Mutational analysis of a minibinder against GG17324

The binder covered a largely hydrophobic surface of GG17324, a protein from Schizophora, where strands and neighbouring loops presented aliphatic, methionine and aromatic side chains alongside exposed backbone groups. The starting design, a minibinder of 79 residues, met this surface mainly through its second and third helices.

Target sequence: MLRIVVTLCLILSTVSATNVKQCKNKPFPLDVKIKDCEEPPCVVYKGTIAVMEVHFLGNNNNIKSITASTTAKVMGMNLPYALPDEVSDVCRNLLYGAICPIDKDEDVTYQFNFYVEPSFPEITADVTVTLNDAQNEPITCFVVACKLRKGATAGQMDGFLLDWTNPR

Starting binder sequence: NRLLRLYAESERMAHSFPTYGQFIFWALGRAVELGLSERTKEALKEIAQASKTADEFVEKFREYIKNHPEALAADADNN

The two are predicted to dock like this:
């Protein structure tokens, strides 16, 4: 197989990782990709789904359960942010056919789909995302500044996006 | 008045979020968005730290307004 061809294709793809920050004394993901964002603050639009792809390695064998948790920082306060189970259950949201259990050094990508509340203020907040094992120990963690803005474009159907992303 | 506006909004929004943390993110972020004085923002941060529920926050916020009439002047609307 042509290893050189595979490497060259990755270089030529121009797919850019987001320059997220490391959590203090916690494992860091291989990369994080947030749509249209290389350098934070990343703009996210109220009433839409913000999507992050978190590429990480298993840190132990036989990891059967992984839970995502988030905190948001405003005015210097770190505030826990509850995620719906369908988002926080990492094993149900792995890309490219990956399934749990995952093993040590197994390379997987988690799709984090976050509905941005339309009532939220238009501010910039630091968001910390942590993926935890069943013992609540971090497998990977990163920090990204997000700038909340009013609905994406006048031409977009904000009502359509809200209807689709807020099914009840 | 911006301070009274935030108070009225906080009373309305007290049960609109699944967690206290989300309510406080909204409340403190809204204080920033409205451009409240630094005095009021610091007071709201202290109230948030001292409270465990949205209802408790709203109650303490009401007491803050009652006991600090000078804050109303600091956060008056541009009328």

All structures and binding effects described here, however reasonable they seem, were computed rather than measured. Each variant was made by mutating the best binder so far, called the reference, and was then compared with it. The starting design was the first reference.

1. Phe25→Val with Lys45→Gln ranked worse than the reference. From helix 2, Phe25 had reached a broad hydrophobic patch formed by target Ala72, Val74, Leu79, Phe120, Ile123, Ala125 and Leu148. The smaller valine picked up target Tyr81 but lost Val74, Ile123, Ala125 and Leu148. On helix 3, glutamine preserved the lysine's hydrogen bond to the backbone of target Met75 and its contact with Met77. Loss of the ring was therefore the likelier cause, although the mutations were not separated.

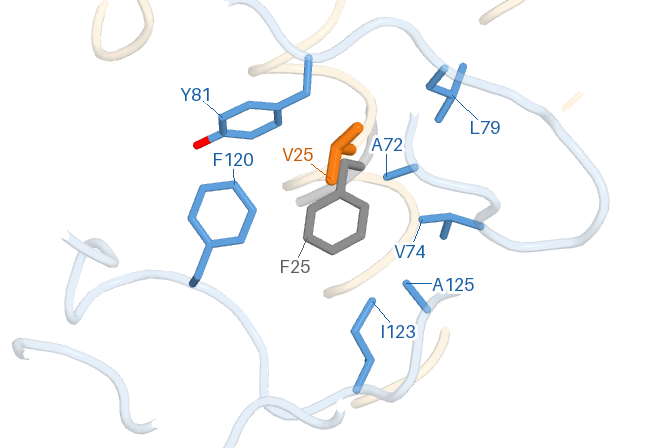
Phe25→Val, with the old side chain in gray, the new one in orange and target residues, including Val74, Leu79 and Phe120, in blue. Dashes in these pictures mark polar contacts in a single prediction; the text counts only contacts that most of the models share.

2. Leu28→Met with Lys45→Ile was expected to reduce affinity. Methionine on helix 2 touched the same target residues as leucine had: Val74, Met75 and Met77. Isoleucine lay against both target methionines, but its side chain could not donate a hydrogen bond to the Met75 backbone. Binder Gln49 also lost contact with target Met77.

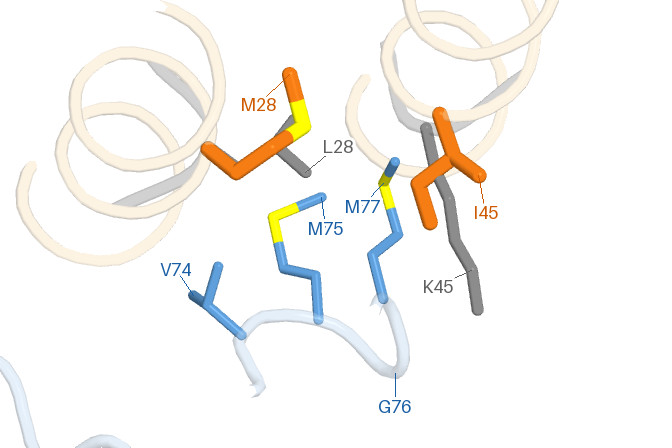
Leu28→Met and Lys45→Ile beside target Val74, Met75, Gly76 and Met77.

3. Phe17→Leu with Ala48→Leu came out far behind in the prediction. In the reference, Phe17 in a binder loop had rested on target Phe120, and Ala48 in helix 3 on target Met77. The variant could not be placed reliably on the target, so lost aromatic contact and crowding by the larger residue at position 48 remained only possibilities.

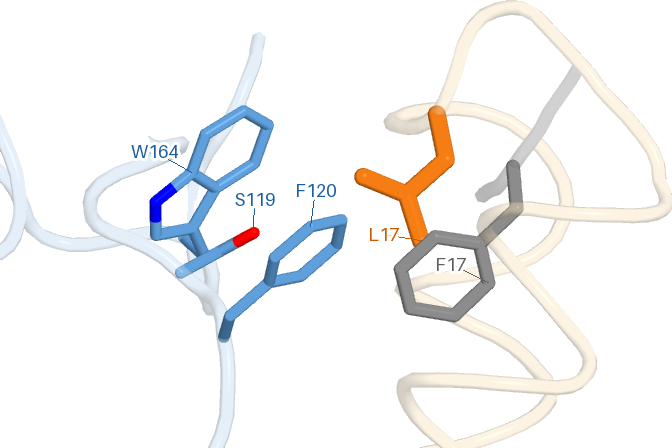
Phe17→Leu with target Ser119, Phe120 and Trp164.

4. With Gln22→Phe and Gly29→Trp, both in helix 2, computed binding went down sharply. Phenylalanine kept the contact with target Tyr81 and added Phe120 and Pro121, but gave up the glutamine's hydrogen bond to the Ala82 backbone. Tryptophan met target Ile123 and Thr124, where glycine had made little contact. The binder shifted, separating its Phe17 from target Phe120 and its Phe25 from target Ala125 and Leu148. The added bulk probably did not fit the original arrangement.

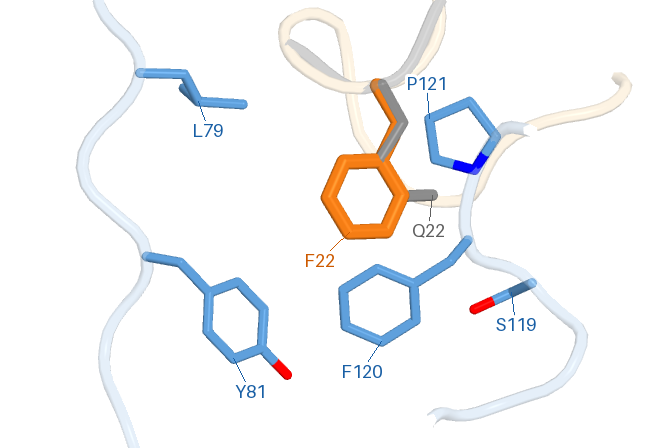
Gln22→Phe near target Tyr81, Phe120 and Pro121, with the old binder superimposed on the new pose.

5. Lys45→Ile alone ranked far worse. Isoleucine touched target Met75 but lost both the backbone hydrogen bond there and the contact with Met77. Meanwhile, binder Gln22 switched its hydrogen bond from target Ala82 to Tyr81. Position 45 appeared to suit a long side chain with a hydrogen bond donor at its tip. The milder loss in variant 2 suggested that Leu28→Met had partly compensated.

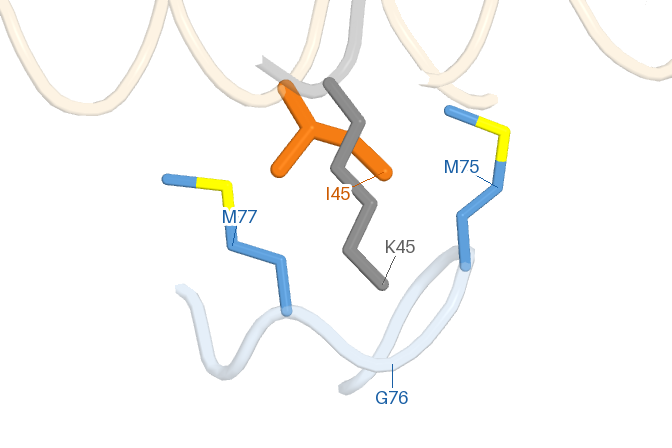
Lys45→Ile beside target Met75, Gly76 and Met77.

6. Phe17→Gln with Glu33→Leu was expected to reduce affinity greatly. Glutamine lost the ring's contact with target Phe120 and only grazed Ser119. On helix 2, leucine lay along target Pro121, Glu122 and Ile123, removing a negative charge near Glu122 but also a hydrogen bond to its backbone. Binder Phe25 exchanged target Ile123 and Ala125 for Pro121. Either mutation could have contributed to the decline.

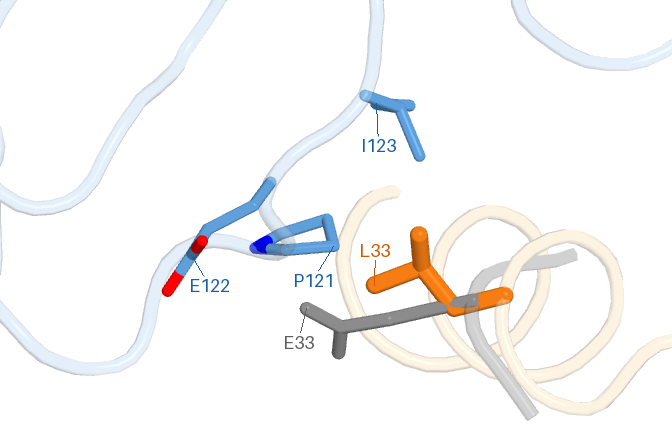
Glu33→Leu beside target Pro121, Glu122 and Ile123.

7. Phe25→Val with Leu28→Ser fell far behind in the prediction. The original side chains had together covered much of the hydrophobic surface, including target Val74, Met75, Met77 and Leu79. Shrinking both and making one polar plausibly weakened the centre of the interface, but there was no dependable model of the complex to confirm this.

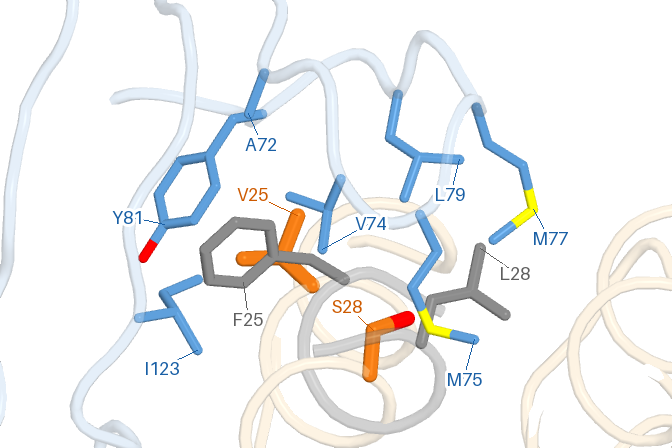
Phe25→Val and Leu28→Ser with target residues including Val74, Met75, Met77 and Leu79.

8. Val32→Ile ranked better and became the reference. Both side chains reached from helix 2 to target Met75 and Ile123. Isoleucine, larger by one methylene group, may have filled the space between these nonpolar partners more completely. The gain came even though binder Gln22 lost its hydrogen bond to the backbone of target Ala82 in this model.

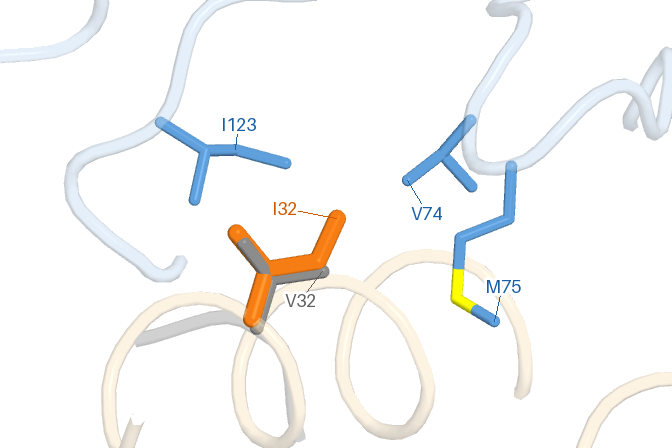
Val32→Ile with target Val74, Met75 and Ile123.

9. With Gly21→Ser and Ala73→Glu, computed binding went up, and both mutations were carried forward. Glycine in helix 2 had scarcely reached target Leu79 and Pro80, whereas serine sat against Pro80 and formed a hydrogen bond to its backbone. Position 73, in helix 5, made no lasting target contact before or after. The serine thus offered the more direct explanation, though it was not tested alone. Binder Phe25 lost target Ile123 and Ala125, and binder Leu28 lost target Val74, without cancelling the gain.

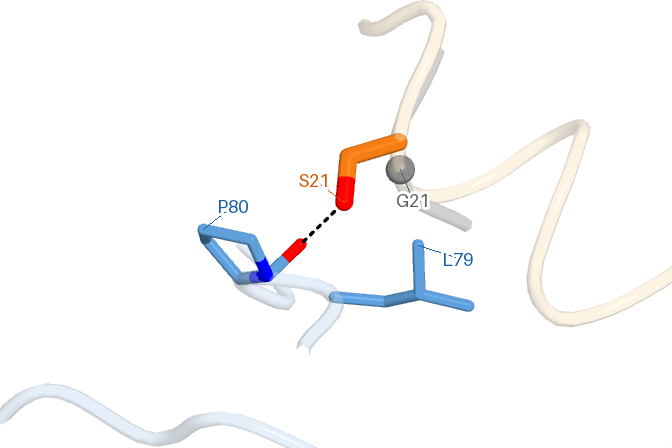
Gly21→Ser beside target Leu79 and Pro80.

10. Phe25→Val with Leu28→Val ranked far worse than the new reference. At position 25, contacts with target Ala72, Val74, Phe120 and Pro121 gave way to contacts with Leu79 and Tyr81. Valine at position 28 kept target Met75 and added Val74 and Met77. Every variant containing Phe25→Val had fallen behind, whatever its second mutation, which suggested that the ring's reach mattered.

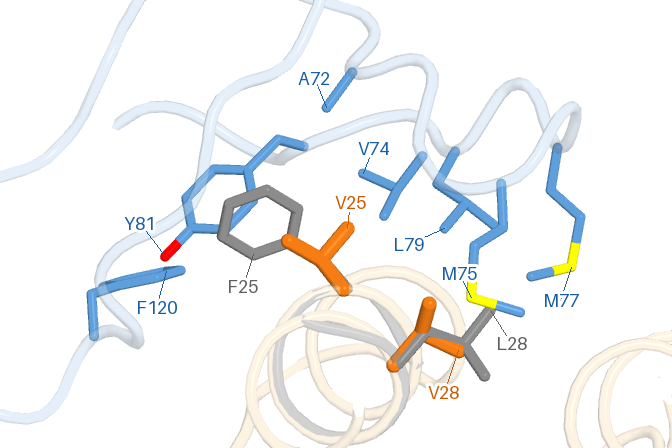
Phe25→Val and Leu28→Val among target residues including Val74, Met75, Leu79, Tyr81 and Phe120.

11. Lys41→Val was expected to reduce affinity substantially. Both residues touched target Met75 from helix 3, so the contacts did not explain the result. Valine's shorter reach and lower preference for helices were possible causes.

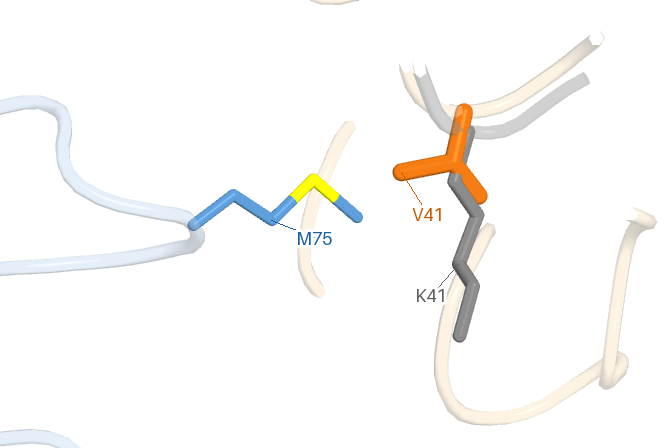
Lys41→Val beside target Met75.

12. Gln22→Tyr with Leu28→Ala came out behind in the prediction. Tyrosine retained target Tyr81 but traded Ala82 for Phe120, while alanine touched target Val74 as well as Met75. Binder Ile24 and Phe25 gained contacts, yet binder Lys45 lost both its packing and its hydrogen bond with target Met75. That loss may have outweighed the added nonpolar contact.

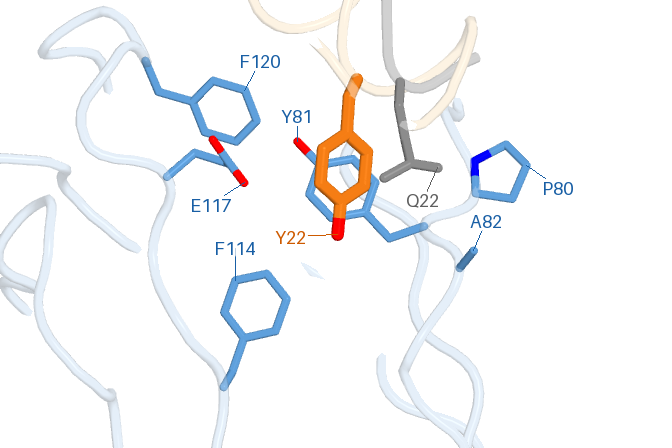
Gln22→Tyr with target residues including Tyr81, Ala82 and Phe120.

13. Ile24→Leu with Arg30→Tyr, both in helix 2, was expected to enhance affinity, and this variant became the reference. Leucine rested on target Leu79, as isoleucine had. Arginine had only brushed target Pro121, but tyrosine lay against Phe120, Pro121 and Phe160 and formed a hydrogen bond to the Ser119 backbone. Binder Glu9 and Trp26 also reached target Phe160, with Glu9 touching target Leu161 too. The interface had widened, although this pair alone could not show which mutation mattered.

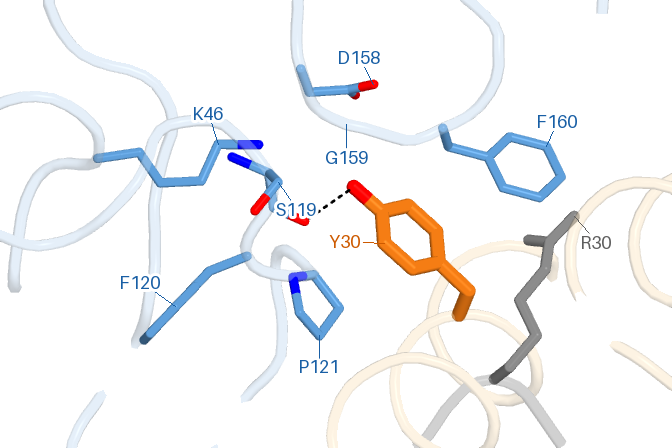
Arg30→Tyr with target residues including Ser119, Phe120, Pro121 and Phe160.

14. Glu33→Leu, now on its own, lowered computed binding. Leucine touched target Pro121, abandoning the glutamate's packing against target Glu122 and the hydrogen bond to its backbone. Binder Glu9 lost target Leu161, and binder Gln22 lost its hydrogen bond to target Ala82, which had reappeared in the reference. Consistent with variant 6, the glutamate's interactions seemed worth more than the cost of placing like charges close together.

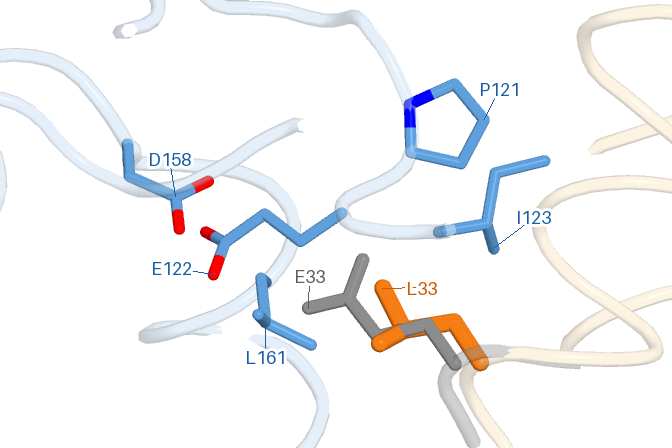
Glu33→Leu with target Pro121, Glu122, Ile123, Asp158 and Leu161.

15. The reversion Tyr30→Arg left computed binding essentially unchanged, and the reference kept its tyrosine. Arginine again only skimmed target Pro121. The hydrogen bond to target Ser119 disappeared, as did the contacts that binder Glu9 and Trp26 had gained in variant 13, while binder Glu33 picked up target Pro121. The wider interface apparently added little. By inference, Ile24→Leu accounted for much of the earlier gain, although its unchanged contact partner did not reveal why.

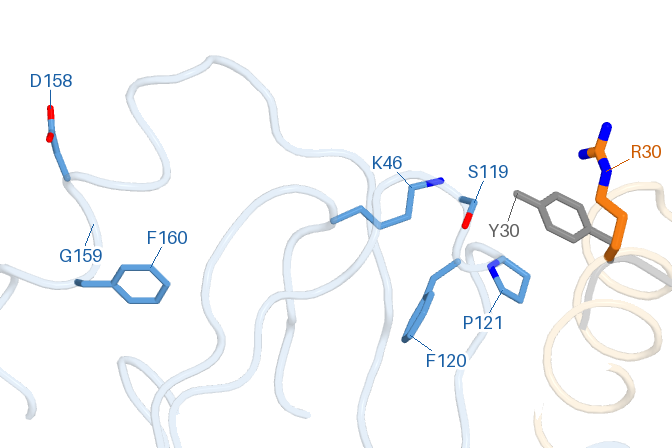
Tyr30→Arg with target residues including Ser119, Phe120, Pro121 and Phe160.

16. Arg12→Gln with Leu24→Pro ranked far worse. Arginine in helix 1 had made only glancing contact with target Gly159 and Leu161, and glutamine made none that persisted. Proline still touched target Leu79, and binder Glu9 exchanged target Leu161 for Trp164. These modest changes hardly explained so large a drop. More probably proline, which lacks a backbone amide hydrogen, disturbed helix 2, though its effect was not isolated.

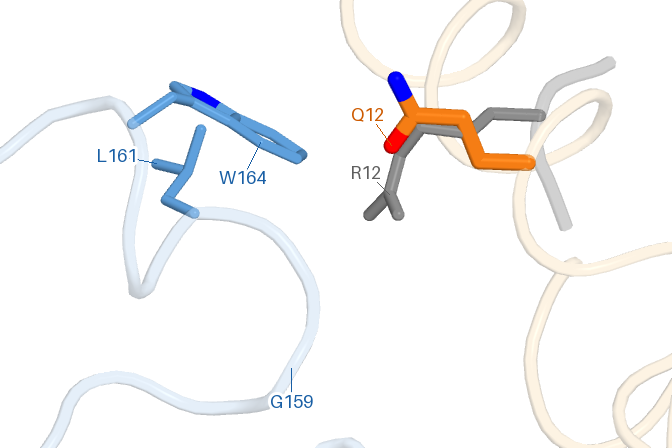
Arg12→Gln with target Gly159, Leu161 and Trp164.

The best design was variant 13, which carried Gly21→Ser, Ile24→Leu, Arg30→Tyr, Val32→Ile and Ala73→Glu. It ranked far better than the starting design, and its interface was predicted with confidence.

Final binder sequence: NRLLRLYAESERMAHSFPTYSQFLFWALGYAIELGLSERTKEALKEIAQASKTADEFVEKFREYIKNHPEALEADADNN

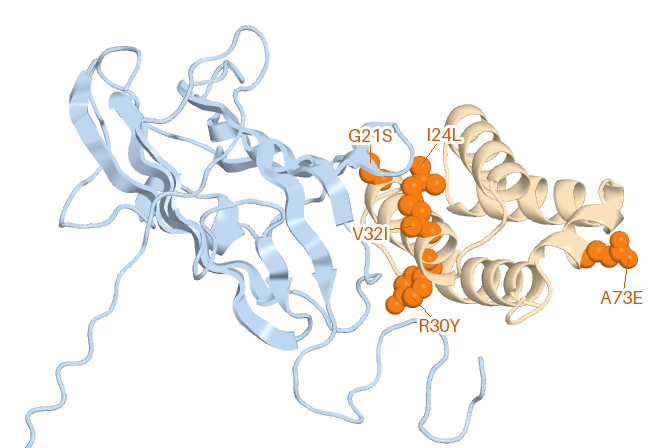
The final complex, with the target in pale blue, the binder in pale orange and the side chains that differ from the start as orange spheres.

Against this target, the predictions favored a hydrophobic face on helix 2: an aromatic ring at binder position 25 near target Val74 and Phe120, leucine at 24 against target Leu79, and isoleucine at 32 between target Met75 and Ile123. Leucine at 28, phenylalanine at 17 and alanine at 48 were retained, although they were changed only in pairs. Position 30 accepted tyrosine or arginine about equally.

Around this face, the predictions favored polar side chains able to form hydrogen bonds to the target backbone: binder Ser21 to Pro80, Gln22 to Ala82, Glu33 to Glu122 and Lys45 to Met75. The clearest changes to avoid were branched nonpolar replacements for binder Glu33, Lys41 and Lys45, each of which lowered computed binding on its own. The paired mutations also argued against shrinking Phe25, placing large rings at both 22 and 29, or introducing proline into helix 2.